# Reshaping a Minibinder for a Nuclear Transport Factor 2 Family Protein

Our target was a nuclear transport factor 2 family protein from Xanthomonadales.

The target sequence: MQRGPGEVSVRPYLIVLSCLLSAACARQPDDEAIRAAITAGAASIEAHRAKDVLDLATDDFVGNDGVDRAGLANIVRAQLLGANTIGVRIGSVTVELHGERAVARFDADITDSSGRWIADRATTLHFETGWRREGRAWRCYNAKWSDDRS

The starting binder: SAKERVIEAIDIMINTLERSIKKKTSIMLPLVLQLIQFIIDIVKENGMPKKVLEAAKKLEAVTIETIKNGGSVDEMKELLKATKAYRDLVKAN

The two are predicted to dock like this:
Amino acid sequence: MQRGPGEVSVRPYLIVLSCLLSAACARQPDDEAIRAAITAGAASIEAHRAKDVLDLATDDFVGNDGVDRAGLANIVRAQLLGANTIGVRIGSVTVELHGERAVARFDADITDSSGRWIADRATTLHFETGWRREGRAWRCYNAKWSDDRS
Amino acid sequence: SAKERVIEAIDIMINTLERSIKKKTSIMLPLVLQLIQFIIDIVKENGMPKKVLEAAKKLEAVTIETIKNGGSVDEMKELLKATKAYRDLVKAN
């Protein structure tokens, strides 16, 4: 065992760095990927980027009462057309992983500012969403939502 | 422009109604109502012709009545016809 000052000092760093590099090369956990997709959807709404929101939904998407992806597109387009500024805050997201599928539950607090009064357009939506791995991405294949207006 | 925003809202209403008729469901009629109310606000705020505003108010009233009556396919077809006529009116003015 060779214990030169430089060799001893470097070996602990190499072991720690190798572990850190291995962790840095690890694939993003599936639950974090789904949370990131939900956050990206919220950001896309705030940015008025309807296409980016809809890209999260699968071609066979089903929502409330059987609303399909094209119906969802009309909902999103209408909301973005009618608002000057939209704020979206995502609450805590719970994720249940089931292999190549997952269920994510969360609340979204949506504010719509038309330049008049922010508080009279505040709405909380409760989401239960189904996710499916498609290639390297997770996409939403169903959603249930309900509002909780006050 | 205000006219362009109004036309875009009408086109969303038309697409929504056409899909609702095909699927025989009225669940999207509240979106149609929201859009005509948005149109009324834009028309007022931008001083568009009075006949454009009055026709929008008539379309709103028909939409409200259709929702109250349960949104039958026949009623949605009449609403779609009225909505297309309103688009023509807006384009002409």

Every interface here was generated by a model, and every effect on binding was predicted from it rather than measured.

## The binder's second and third helices

The first trial made the substitution T63I in the binder's third helix, where the threonine had no lasting contact with the target. Following T63I, the complex showed essentially unchanged predicted binding. The isoleucine made no lasting contact either, which probably explained the indifference. The starting design remained the parent sequence, the one on which we built until something beat it.

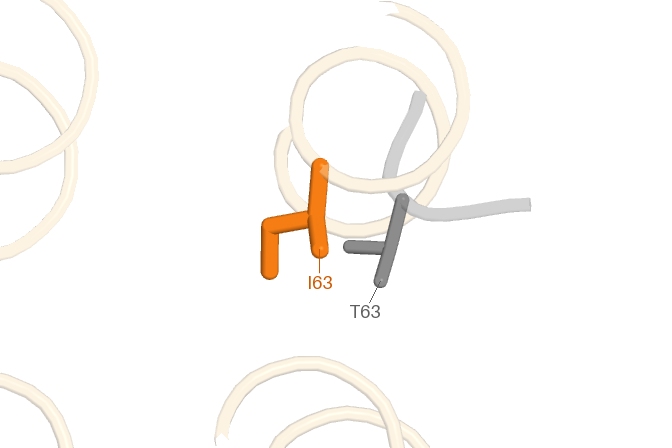
T63I, with the old side chain gray and the new one orange; target residues, blue elsewhere, are too distant to appear. Throughout, dashed lines are the polar contacts of just the one model drawn; a bond that most other predictions lack is treated as absent in the text.

Next came L35D/F38T in the second helix, where L35 rested on target A78, and F38 on target L81 and G82. Basically, the pair pushed predicted binding sharply downward, and it was dropped. No reliable bound arrangement emerged. Putting a charge and a small polar group against a nonpolar patch was probably costly, though we could not divide the blame.

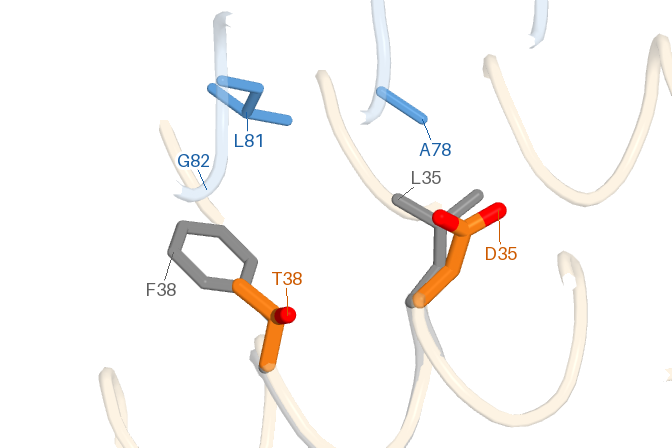
L35D/F38T laid onto the parent's pose, beside target A78, L81 and G82.

I27P/M28G changed residues that lay against the target's loop residue D65 and its helix residues G71 and I75, respectively. When the pair entered the parent sequence, modelled binding weakened, so it was set aside. P27 only grazed D65, G28 had no stable contact, and binder Q34 lost its hydrogen bond to target Q79. Besides removing packing, proline and glycine may have unsettled the helix.

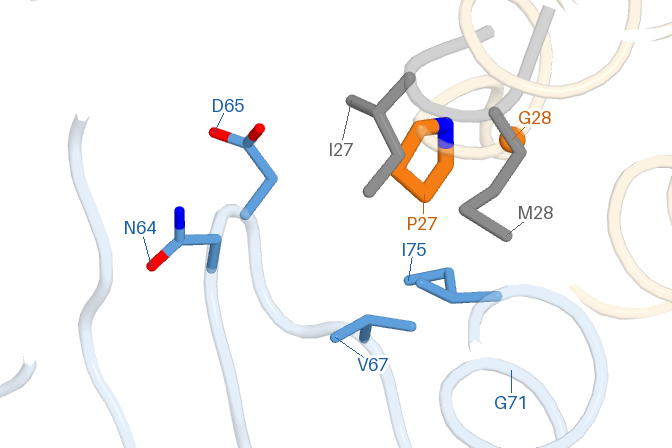
I27P/M28G near target D65, V67, G71 and I75.

M28V changed only that methionine, the one covering target G71 and I75. Following M28V, the complex showed impaired predicted binding, and methionine stayed. Valine merely brushed target V67, suggesting that being hydrophobic was not enough here: the side chain also needed reach.

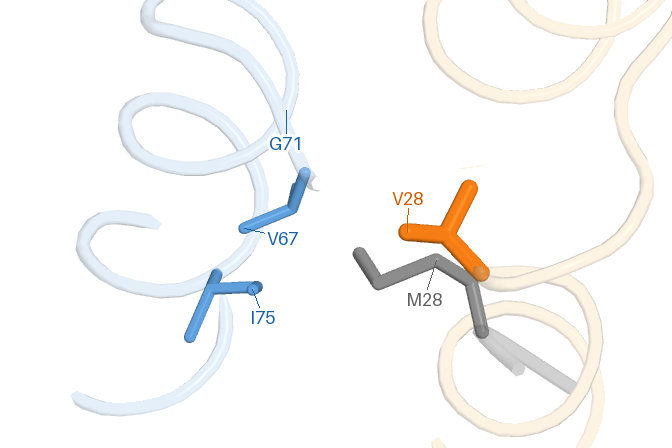
M28V beside target V67, G71 and I75.

## Across the face of the first two helices

R5V/E8W took us to the binder's first helix, where R5 skimmed target L81 and E8 leaned against it. This pair pushed computed binding far downward and was discarded. The variant could not be placed with confidence, so there were no contacts to explain the loss, although tryptophan's bulk was one possible cause.

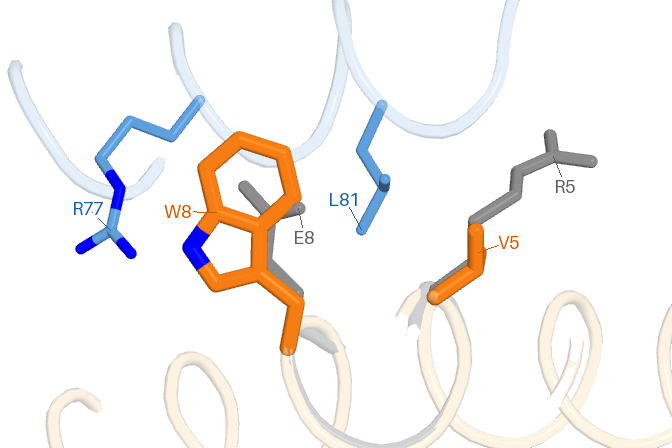
R5V/E8W superimposed on the parent's pose, near target R77 and L81.

K23Y/L35W replaced a lysine that formed a salt bridge with target D68 and the leucine on target A78. With both introduced, predicted binding was greatly weakened, and neither was kept. The bound position became uncertain. Tyrosine could not supply the lysine's charge, and tryptophan may have crowded the target helix; either could have mattered.

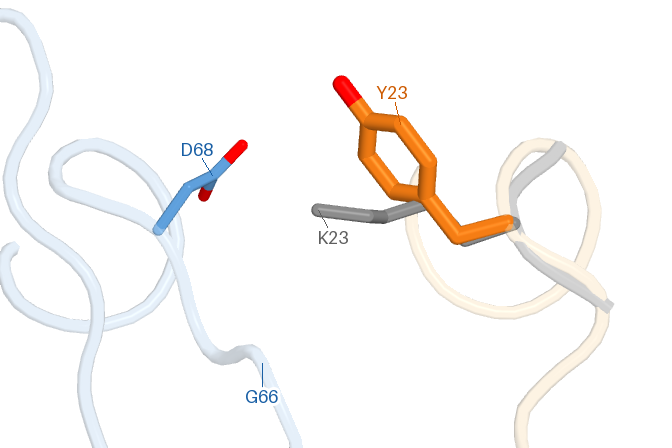
K23Y, with the variant laid onto the parent's pose, near target G66 and D68.

I27Y/M28G returned to the isoleucine on target D65 and the methionine on target G71 and I75. Following these substitutions, modelled binding was impaired, and the parent sequence stood. Y27 still met D65, and binder L35 and F38 picked up target W117, but G28 made no lasting contact and binder Q34 lost its hydrogen bond. The missing methionine again looked the likeliest cause.

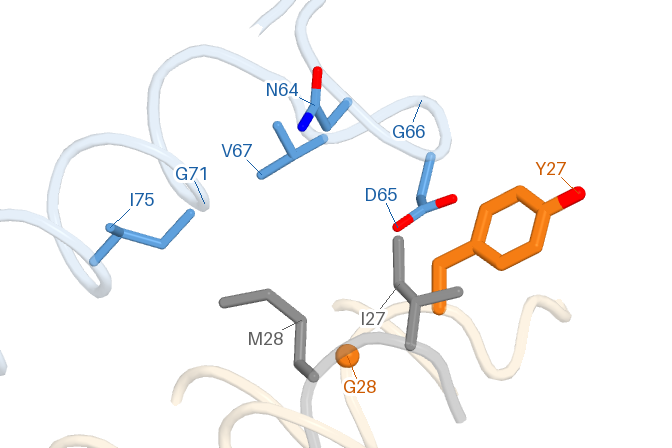
I27Y/M28G among target D65, V67, G71 and I75.

In I12Q/I27H, the first isoleucine had sat against target N74 and R77, the second against target D65. Basically, the pair drove predicted binding steeply downward, so we moved on without it. No dependable complex was found. Even polar target residues offer carbon surfaces for packing, and the more polar replacements may have suited those poorly.

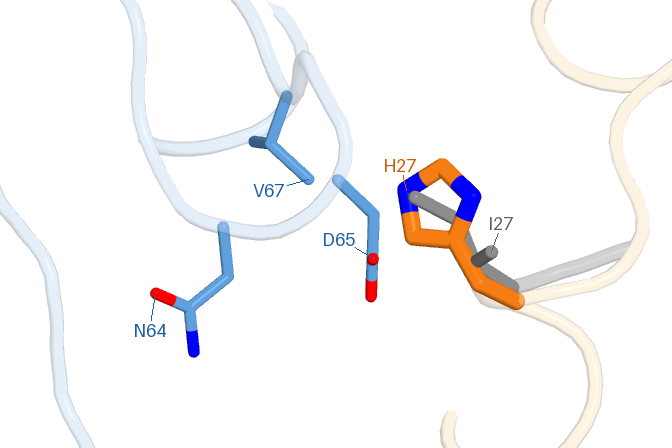
I27H, with the variant superimposed on the parent's pose, beside target N64, D65 and V67.

R19I replaced a first-helix arginine that paired with target D68 and touched target A70. When it entered the parent sequence, predicted binding was left essentially unchanged, and it was not adopted. Isoleucine held on to A70 without the salt bridge. Binder F38 gained target W117, while binder L31 and Q34 let go of target A78 and Q79. Apparently this salt bridge was dispensable.

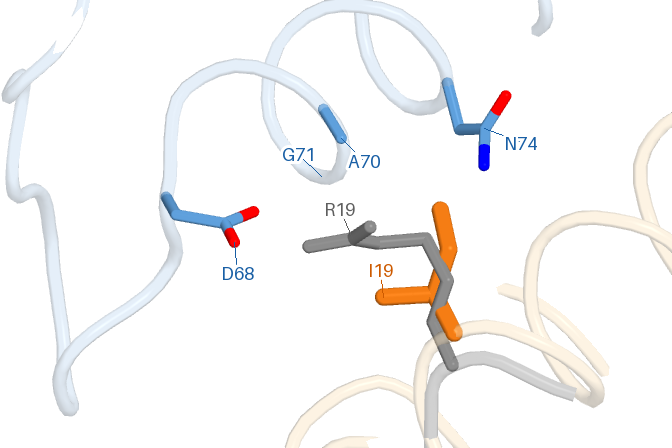
R19I facing target D68, A70, G71 and N74.

L31Y altered a second-helix leucine nestled among target N74, I75 and A78. Following L31Y, the complex showed poorer computed binding, and leucine stayed. Tyrosine retained only I75, and binder Q34 lost its hydrogen bond, although binder D41 gained a salt bridge to target R116. The larger, stiffer ring probably fitted this spot less well.

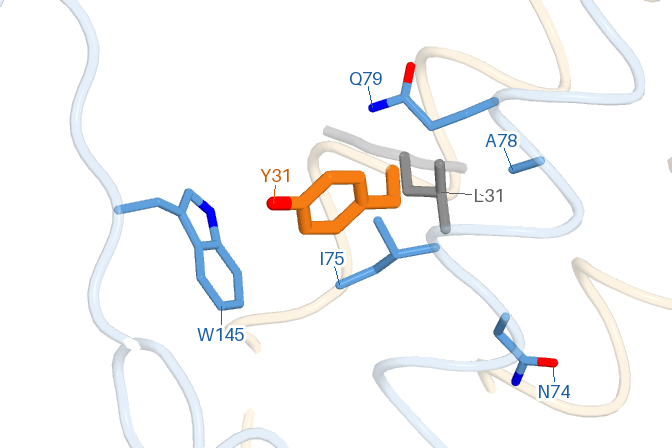
L31Y with target N74, I75, A78, Q79 and W145.

I12Y/E45H exchanged the isoleucine on target N74 and R77, along with a second-helix glutamate paired with target R116. Together they pushed predicted binding far downward and were dropped. No trustworthy placement remained. Crowding at position 12 was a plausible cause, but we could not separate it from the lost charge.

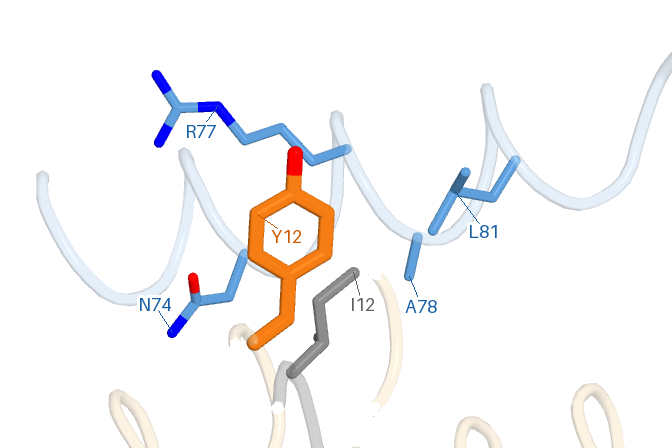
I12Y near target N74, R77, A78 and L81.

I12S/K23H changed that same isoleucine and the lysine that bridged to target D68. With these in the parent sequence, modelled binding was severely weakened, and they too were discarded. Again the binder had no convincing position. Serine probably offered too little nonpolar surface, while histidine, usually uncharged, may have been a poor partner for aspartate.

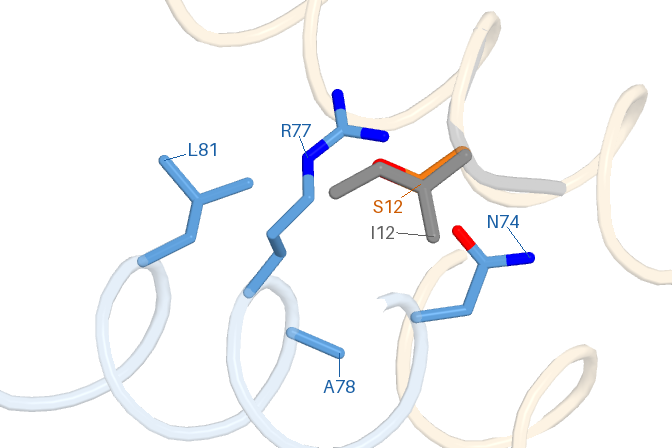
I12S, with the variant laid onto the parent's pose, near target N74, R77, A78 and L81.

## Along the target helix, from G82 back to A70

A9L enlarged a first-helix alanine that only just reached target L81. Following A9L, the complex showed improved predicted binding, and this variant became the parent sequence. Leucine settled against L81, and binder R5 gained a hydrogen bond to target N84. Those gains apparently outweighed losing binder L31's contact with target A78, F38's with target L81, and E45's salt bridge to target R116. The leucine likely filled space that alanine had left open.

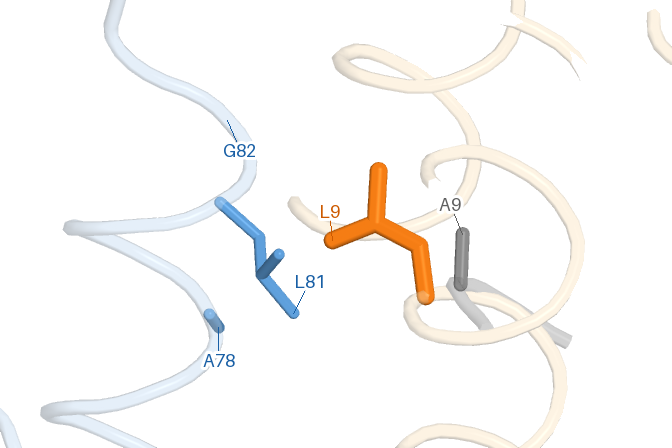
A9L beside target A78, L81 and G82.

On that background came M28H/F38L. The methionine now covered target V67, G71 and I75, and the phenylalanine target Q79 and G82. Basically, the pair sent predicted binding sharply downward and was rejected. H28 touched only target loop residues D65 and V67, and L38 kept only G82. The binder's first helix gained contacts while its L31, Q34 and L35 lost some, suggesting a poorly seated second helix.

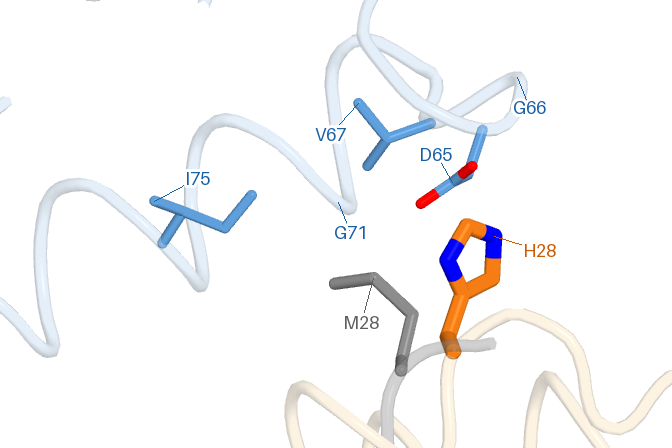
M28H among target D65, V67, G71 and I75.

L35Q put an amide in place of the leucine on target A78. When it was introduced, computed binding weakened, so leucine was retained. Glutamine still touched A78, as binder L9 and I12 now did, but binder M28 came away from target G71 and I75, and L31 from target N74. A polar group here seemed to disturb packing further along the helix.

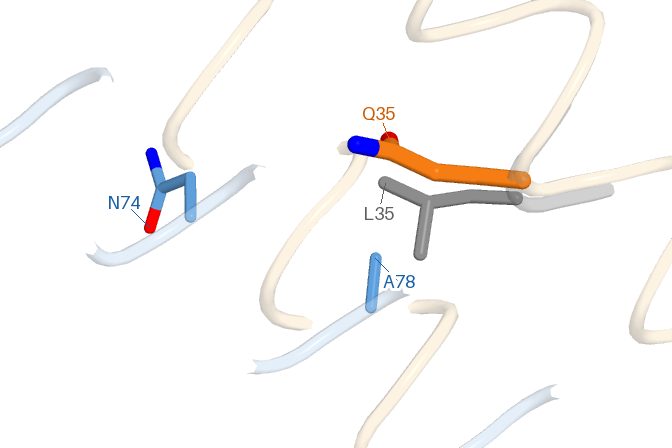
L35Q next to target N74 and A78.

R19M revisited the arginine paired with target D68. Following R19M, predicted binding was about the same, and the parent sequence did not change. Methionine lay against target A70 instead. As with isoleucine, nonpolar packing seemed to serve about as well as the salt bridge.

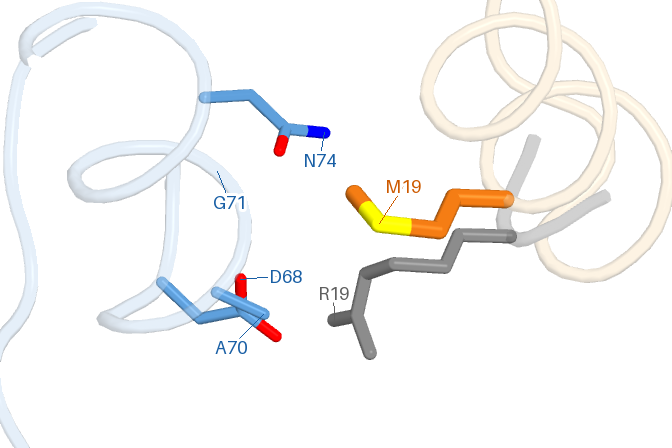
R19M facing target D68, A70, G71 and N74.

F38M swapped the ring lying on target Q79 and G82 for a flexible chain. This pushed modelled binding a long way downward, and phenylalanine stayed. Methionine touched target A78 and G82, and binder I12 also reached A78. Those contacts hardly explained so large a loss; perhaps a flat ring better covered the backbone exposed at the glycine.

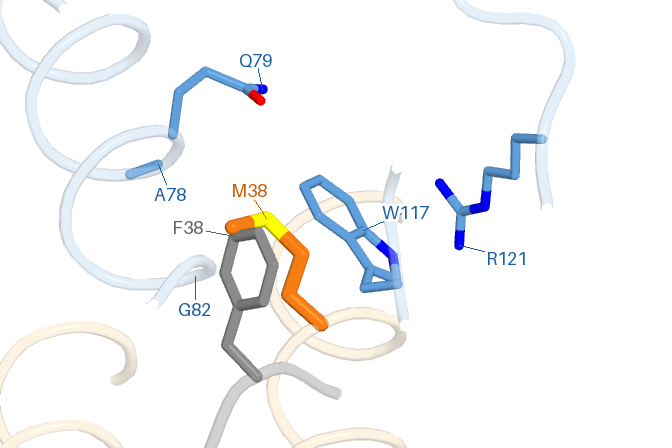
F38M with target A78, Q79, G82, W117 and R121.

I12V/R19Y shortened the isoleucine on target N74 and R77 and replaced the arginine paired with target D68. When both entered the parent sequence, predicted binding improved, and both were kept. V12 held the old contacts and added target A78, while Y19 hydrogen-bonded to D68 and lay across target D68, A70 and G71. Binder R5 gained a hydrogen bond to the target's G82 backbone, and binder L31 regained A78. Binder N15 and T16 lost their hydrogen bonds to target N74, though T16 now rested against it. Closer packing may have been the reason, but neither substitution was tested alone.

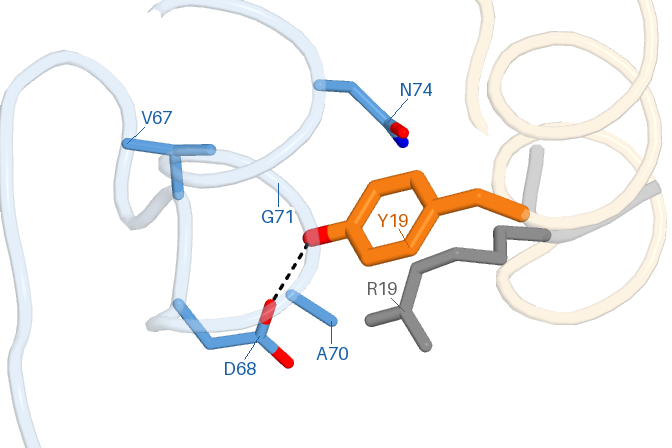
R19Y beside target V67, D68, A70, G71 and N74.

## The whole interface

The best design carried A9L/I12V/R19Y. Its interface was modelled with confidence, and its predicted binding was far better than that of the starting binder.

Its sequence: SAKERVIELIDVMINTLEYSIKKKTSIMLPLVLQLIQFIIDIVKENGMPKKVLEAAKKLEAVTIETIKNGGSVDEMKELLKATKAYRDLVKAN

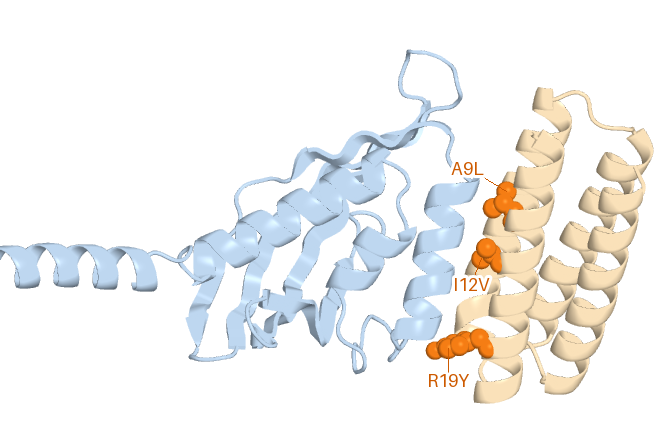
The final complex, with the target pale blue, the binder pale orange and the side chains changed by A9L/I12V/R19Y as orange spheres.

So what did this target want? The predictions favored two binder helices laying well-fitted, mostly nonpolar side chains along the target helix from A70 to G82. On the binder's second helix, that meant a long methionine at 28, leucines at 31 and 35, and an aromatic ring at 38, each supported by a single substitution that fared worse. On the first, it meant leucine at 9 against target L81 and G82, and, as a pair, a compact valine at 12 and a tyrosine at 19.

Polar contacts bordered this core: binder R5 with target N84 and the preceding backbone, K23 with target D68, and Q34 with target Q79. None was tested in isolation, and the salt bridges from binder R19 and E45 appeared expendable.

The predictions argued against shortening binder position 28, putting tyrosine at 31, making 35 polar or removing the ring at 38. Polar or bulky residues at 12 also fared badly, though always alongside another substitution.